# Nanobody variants against a gammaproteobacterial DUF427 domain-containing protein

Target sequence: MKQPSADHPISVSPLAGGLLVQFHGVTIARTQRALALKEAHYPEVYYIPHTDIIPAHFRRTAHSSYCPYKGQASYFSLVAGEQVSENAVWSYEKPYPAVAGIEGHVAFYPDRVTLTVTPA

Starting nanobody (both chains numbered sequentially): QLQLVESGGGLVQPGGSLRLSCEASGFTFSFYGMGWYRQAPGKQRELVAFIYQYDDTKYADSVKGRFTISRDNAKNTVYLQMNSLRPEDTAIYYCAKAKPGYDTPDESDMDYWGKGTPVTVSS

Predicted structure:
Amino acid sequence: MKQPSADHPISVSPLAGGLLVQFHGVTIARTQRALALKEAHYPEVYYIPHTDIIPAHFRRTAHSSYCPYKGQASYFSLVAGEQVSENAVWSYEKPYPAVAGIEGHVAFYPDRVTLTVTPA
Amino acid sequence: QLQLVESGGGLVQPGGSLRLSCEASGFTFSFYGMGWYRQAPGKQRELVAFIYQYDDTKYADSVKGRFTISRDNAKNTVYLQMNSLRPEDTAIYYCAKAKPGYDTPDESDMDYWGKGTPVTVSS
């Protein structure tokens, strides 16, 4: 486990406004409670409460990965009709303390969905 | 859509150096591990070097100490600096992108491949 530092800062804060997530034109999640995770020089990542997804479009997979700063991630594929995007969604179900606030949230690869930030 | 465009290959004498570049587009570059692989005539494609999403690296034993992989997320580019080149380094060199969630050097975990750039090391 690595701790965030000046060389690798991580912050988590509420996103101002709402977030709409679409997959092949189908709304799969909508929230007013997204979190914005900013990590070092990487693009900002939005985390959506699990309770704000439309579960029929998410299929948990056996895949997992590891981040030394955030912990072990589990994965979901996206499904809409015949369209499938494998492992397009991740979640840190037991995140490390430095990012504890993302527990109970999912995040999306931005090249696999359309993310729209809406006014509050 | 997705593109990986390799450049920098060519003909070089033994002991020489080359720097390969792979420019990526059509995906969020910093979210994925990236690798260099090579295939010589009549051989299987093999790992040369891999750079993980968070910049840890892995090298094939045959290139350790001679080759260096690096990435520049601002330019969406991964590099392979090849020094002290030998005739056995002659191959087509391919850039590859890891699948979502697969930050590993395993060839089967790559979901997109460049067209390759040929490298010939000959006297």

The structures and binding effects described here, however plausible, are computed rather than measured.

## Round 1: Gln53Arg and Thr104Gly

The binder receives Gln53Arg in CDR2 and Thr104Gly in CDR3, which together are predicted to strengthen binding greatly. The starting design cannot be placed reliably on the target, but this variant can. Arg53 grazes target Tyr42 and Tyr109, while Gly104 makes no lasting contact. Such sparse contacts do not explain the gain, and neither swap can be credited alone. Both carry forward in the incumbent, the best design so far.

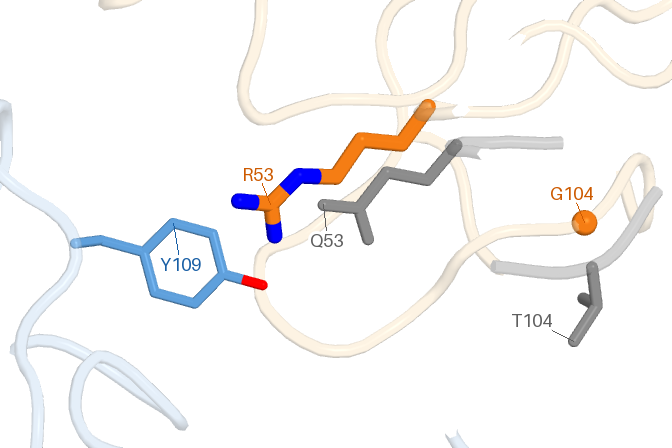
Gln53Arg and Thr104Gly, with old side chains in gray, new ones in orange and target Tyr109 in blue. Dashes in these pictures mark polar contacts in a single prediction; the text goes by what most predictions agree on, which may be fewer bonds.

## Round 2: Gly101Leu and Tyr102Phe

With Gly101Leu and Tyr102Phe in CDR3, the nanobody is expected to be a much weaker binder. In the incumbent, the Gly101 backbone hydrogen-bonds to target His63 and Tyr109, and binder Tyr102 rests against that histidine. The variant has no dependable binding mode, which could reflect the added bulk, the missing hydroxyl or both.

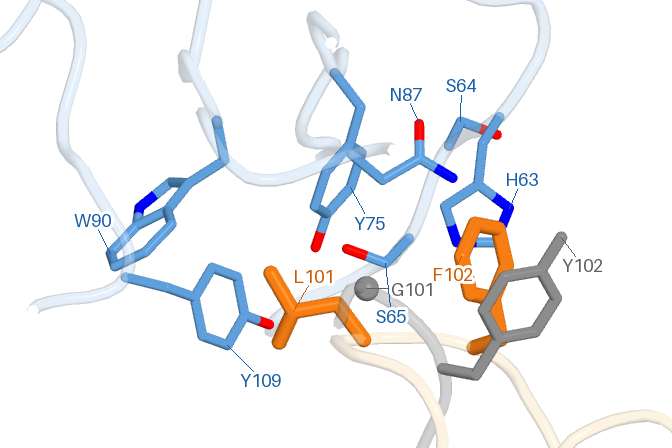
Gly101Leu and Tyr102Phe overlaid on the incumbent's pose, with target His63, Ser64, Ser65, Tyr75, Asn87, Trp90 and Tyr109.

## Round 3: Gly101Val

On its own, the CDR3 swap Gly101Val is predicted to be strongly deleterious. The model no longer settles on a position for the nanobody. Lacking a side chain, glycine can approach a surface closely and adopt backbone angles that branched valine disfavors. Either property may underlie its hydrogen bonds to target His63 and Tyr109.

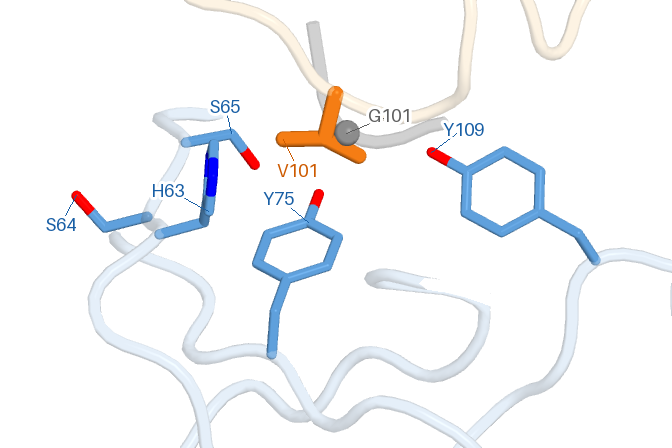
Gly101Val with target His63, Ser64, Ser65, Tyr75 and Tyr109.

## Round 4: Arg53Gln and Pro100Phe

Combining the CDR2 reversion Arg53Gln with Pro100Phe in CDR3 makes the design far less likely to bind, by the model. The incumbent's Pro100 lies against target Tyr109 and Arg112, and its rigid ring may help orient the neighboring glycine. The variant's placement is uncertain. Because Arg53 goes too, the loss cannot be assigned to phenylalanine alone.

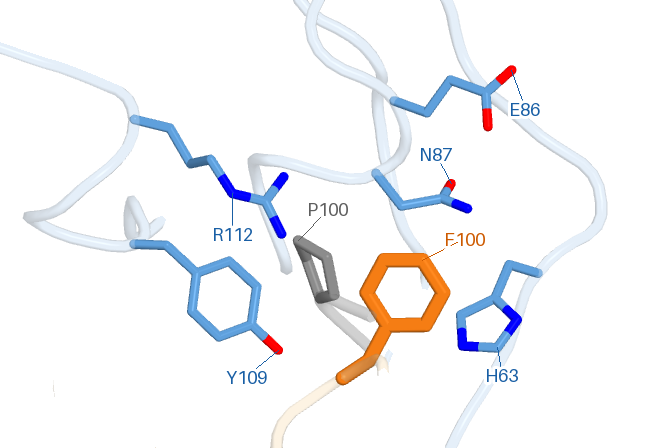
Pro100Phe with target His63, Glu86, Asn87, Tyr109 and Arg112.

## Round 5: Pro100Phe and Tyr102Phe

The CDR3 swaps Pro100Phe and Tyr102Phe are predicted to weaken binding sharply. No convincing complex forms, even with binder Arg53 retained. A large aromatic ring may fit poorly where proline meets target Tyr109 and Arg112, although removing the hydroxyl from binder Tyr102 may also matter.

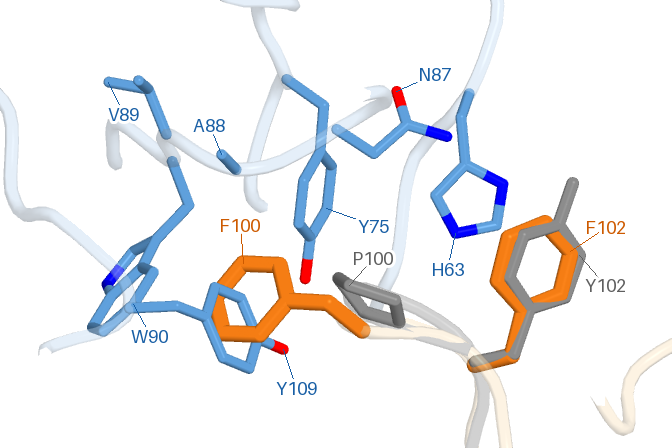
Pro100Phe and Tyr102Phe overlaid on the incumbent's pose, with target His63, Tyr75, Asn87, Ala88, Val89, Trp90 and Tyr109.

## Round 6: Pro100Leu and Gly101Ser

A much weaker binder is expected from Pro100Leu and Gly101Ser in CDR3. The original pair contacts target His63, Tyr109 and Arg112, whereas the variant finds no reliable fit. Leucine remains nonpolar and serine is small, so the loop may depend on the particular backbone geometry of proline followed by glycine.

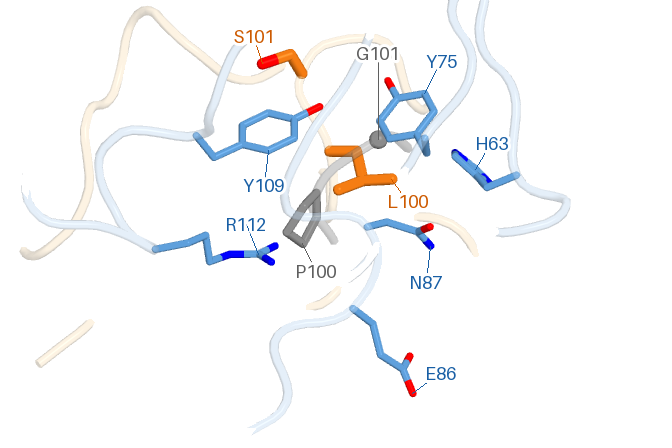
Pro100Leu and Gly101Ser with target His63, Tyr75, Glu86, Asn87, Tyr109 and Arg112.

## Round 7: Arg53Val and Tyr102Gln

Arg53Val in CDR2 with Tyr102Gln in CDR3 is predicted to be deleterious. Val53 gains a backbone hydrogen bond to target Tyr42, and binder Tyr54 and Pro100 pick up contacts with target Cys67 and Asn87, respectively. Gln102, however, loses the packing that tyrosine made with target His63. That aromatic contact may be worth more than the additions, though the swaps are not tested separately.

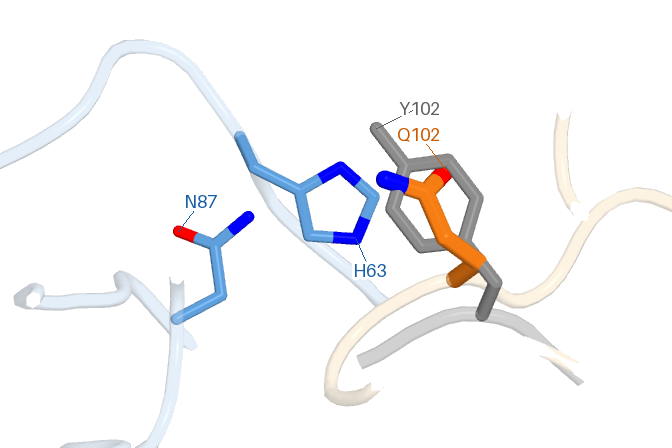
Tyr102Gln with target His63 and Asn87.

## Round 8: Arg53Met and Tyr102Phe

By the model, a variant carrying Arg53Met in CDR2 and Tyr102Phe in CDR3 is much less likely to bind. Phenylalanine keeps a ring that could meet target His63, yet the complex is poorly defined. The lost charge near target Tyr42 and Tyr109 and the lost hydroxyl are both possible causes. The round 1 design remains the incumbent.

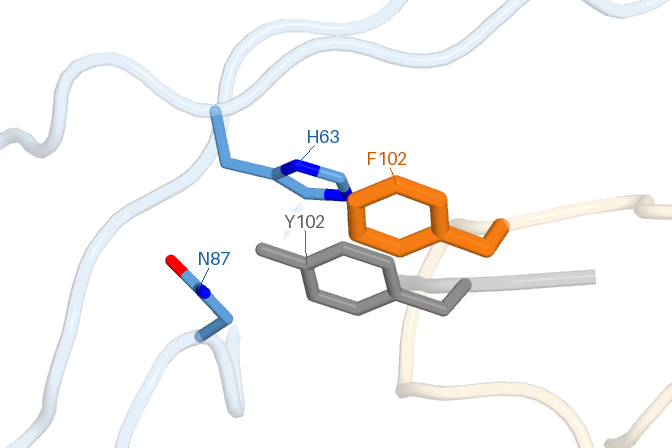
Tyr102Phe with target His63 and Asn87.

## Round 9: Tyr52Gly

Tyr52Gly in CDR2 is predicted to be beneficial. Neither residue at this position holds a contact with the target, so the effect appears indirect. Binder Arg53 now lies against target Trp90, and binder Tyr32 gains a hydrogen bond to target Arg112. Removing the bulky ring may give the loops room to settle. Gly52 joins Arg53 and Gly104 in the new incumbent.

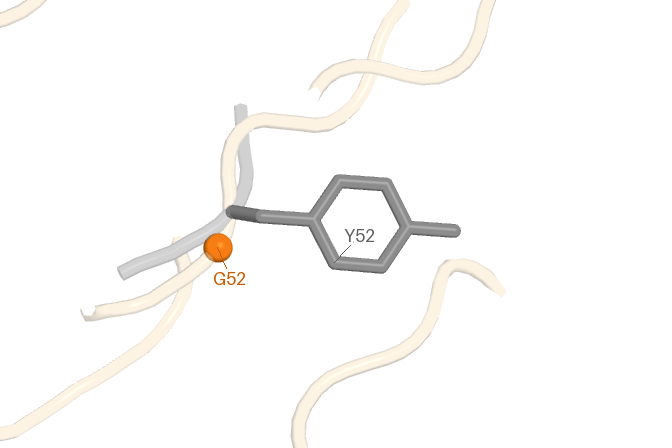
Tyr52Gly, with no target residue near enough to be drawn.

## Round 10: Pro100Ile and Gly101Tyr

Introducing Pro100Ile and Gly101Tyr into CDR3 is predicted to weaken binding greatly. The incumbent's compact contact with target His63, Tyr109 and Arg112 gives way to an unresolved arrangement. As in earlier rounds, larger side chains probably crowd or reshape this stretch of loop.

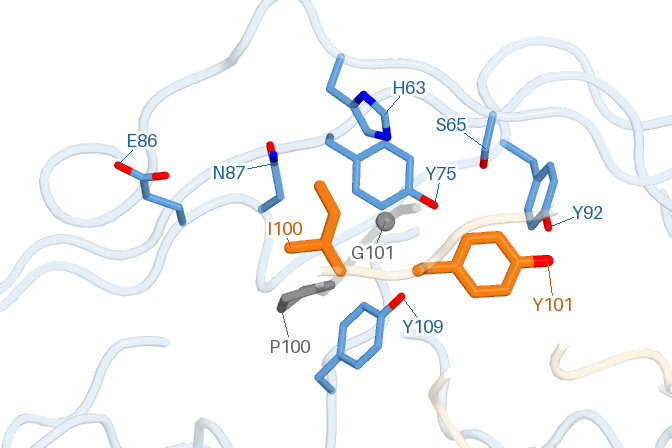
Pro100Ile and Gly101Tyr overlaid on the incumbent's pose, with target His63, Ser65, Tyr75, Glu86, Asn87, Tyr92 and Tyr109.

## Round 11: Asp55Gly and Gly101Met

The design with Asp55Gly in CDR2 and Gly101Met in CDR3 is expected to be a far weaker binder. It gives up the aspartate that hydrogen-bonds to target His41 and Tyr42, and it has no trustworthy placement. Given round 3, replacing Gly101 might be enough to explain this, leaving the contribution of Asp55 uncertain.

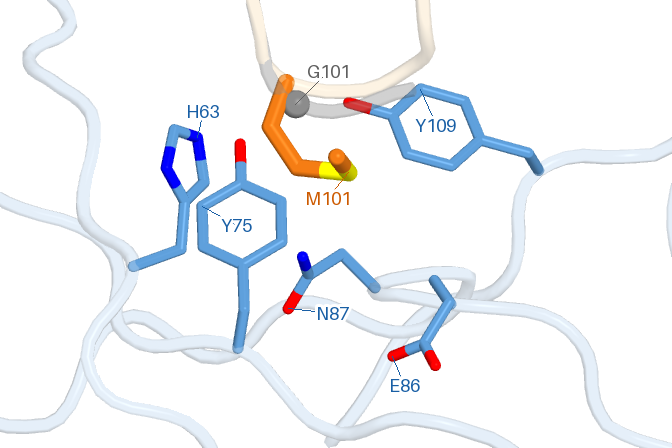
Gly101Met with target His63, Tyr75, Glu86, Asn87 and Tyr109.

## Round 12: Thr28Phe

In CDR1, Thr28Phe is predicted to be highly deleterious. Like threonine, phenylalanine sits against target Pro110 and Asp111 and keeps a backbone hydrogen bond to the latter. The differences lie elsewhere. Binder Tyr32 and Tyr54 lose their hydrogen bonds to target Arg112 and Tyr42, respectively, and Tyr54 now touches target Cys67. Binder Arg53 leaves target Trp90 and hydrogen-bonds to target Tyr75 and Tyr109. The larger side chain may shift the whole interface into a poorer fit.

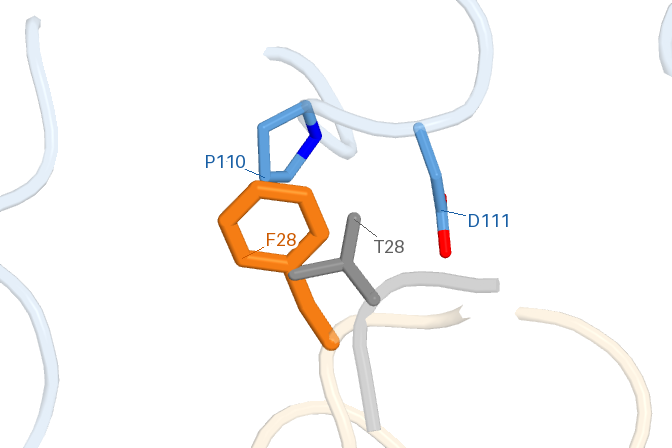
Thr28Phe with target Pro110 and Asp111.

## Round 13: Arg53Met

The single CDR2 swap Arg53Met leaves the nanobody much less likely to bind, by the model. Arginine's contact with target Trp90 is replaced by a backbone hydrogen bond to target Tyr42. Binder Thr28 and Ser30 disengage from target Asp111 and Pro43, respectively, and a new salt bridge between the binder's own Asp111 and target Arg112 does not compensate. Arginine's flat, positively charged tip plausibly suits this aromatic patch better than a neutral side chain does.

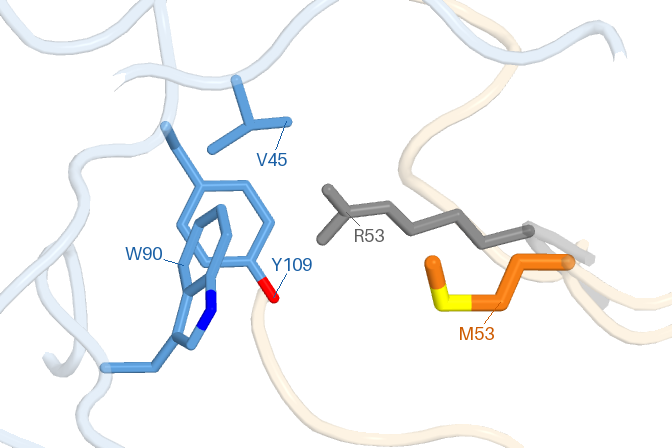
Arg53Met with target Val45, Trp90 and Tyr109.

## Round 14: Phe31Lys and Tyr32Trp

Together, Phe31Lys and Tyr32Trp in CDR1 are predicted to weaken binding severely. The incumbent's Phe31 nestles among target Pro43, Val45, Trp90, Tyr109 and Pro110. Its Tyr32 lies against target Tyr109 and Asp111 and hydrogen-bonds to target Asp111 and Arg112. The variant cannot be positioned with confidence. Lysine brings charge to a largely nonpolar patch and tryptophan lacks tyrosine's hydroxyl, so either could be responsible.

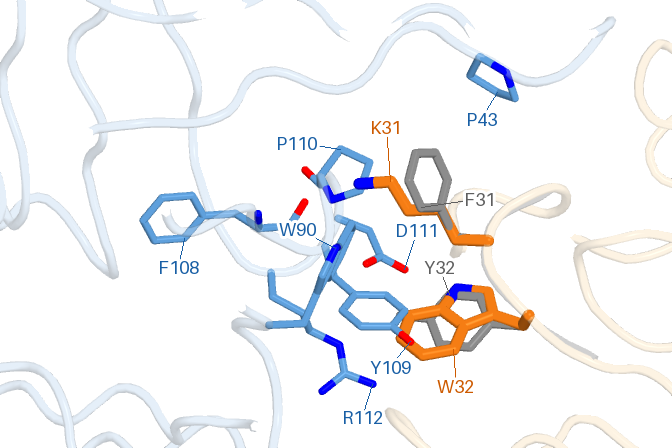
Phe31Lys and Tyr32Trp overlaid on the incumbent's pose, with target Pro43, Trp90, Phe108, Tyr109, Pro110, Asp111 and Arg112.

## Round 15: Ser30Tyr and Asp55Ile

Ser30Tyr in CDR1 and Asp55Ile in CDR2 are expected to give a much weaker binder. Tyr30 keeps serine's contact with target Pro43 and also reaches target Tyr42. Ile55 only brushes that tyrosine, losing aspartate's hydrogen bonds to it and to target His41.

Binder Arg53 trades target Trp90 for a backbone hydrogen bond to target Tyr42, and binder Tyr54 meets target Cys67. Binder Thr28 and Tyr32 lose their hydrogen bonds to target Asp111 and Arg112, respectively. The added packing seems a poor exchange for the polar contacts, and the incumbent stays.

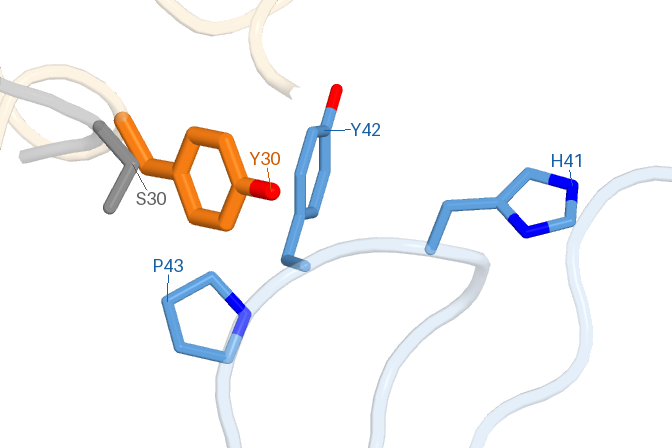
Ser30Tyr with target His41, Tyr42 and Pro43.

## The best design

The round 9 design, carrying Tyr52Gly, Gln53Arg and Thr104Gly, ranks highest. Its interface is modelled with confidence, and it is expected to be a far stronger binder than the start.

Final sequence: QLQLVESGGGLVQPGGSLRLSCEASGFTFSFYGMGWYRQAPGKQRELVAFIGRYDDTKYADSVKGRFTISRDNAKNTVYLQMNSLRPEDTAIYYCAKAKPGYDGPDESDMDYWGKGTPVTVSS

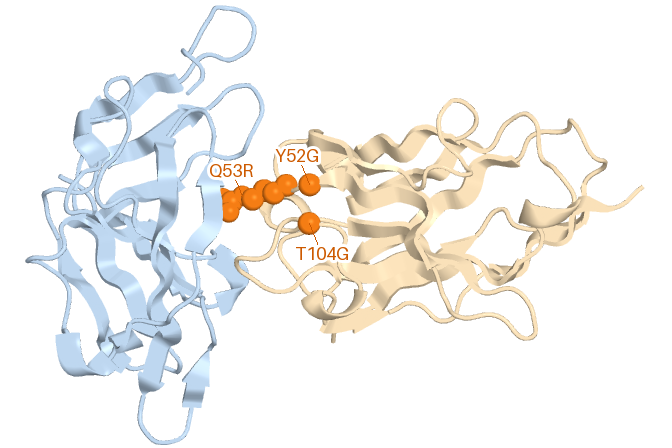
The final complex, with the target in pale blue, the binder in pale orange and side chains that differ from the start as orange spheres.

## What this target wants from a binder

The predictions favor a binder whose loops gather around target Tyr109. In CDR1, that means aromatic Phe31 on the nonpolar patch around target Trp90, Tyr32 hydrogen-bonding to target Asp111 and Arg112, and small residues at positions 28 and 30. In CDR2, they favor glycine at 52, arginine at 53 against target Trp90, Tyr54 on target Tyr42, and a hydrogen-bonding residue such as Asp55 beside target His41 and Tyr42. In CDR3, they favor compact Pro100 and Gly101, followed by Tyr102 against target His63.

Single swaps support the preferences at binder positions 28, 52, 53 and 101, while the others rest on paired swaps or contacts alone. The predictions argue against bulk at 28 or 52, a neutral residue at 53 and any side chain at 101. They also discourage gaining new contacts at the expense of the existing hydrogen-bond network.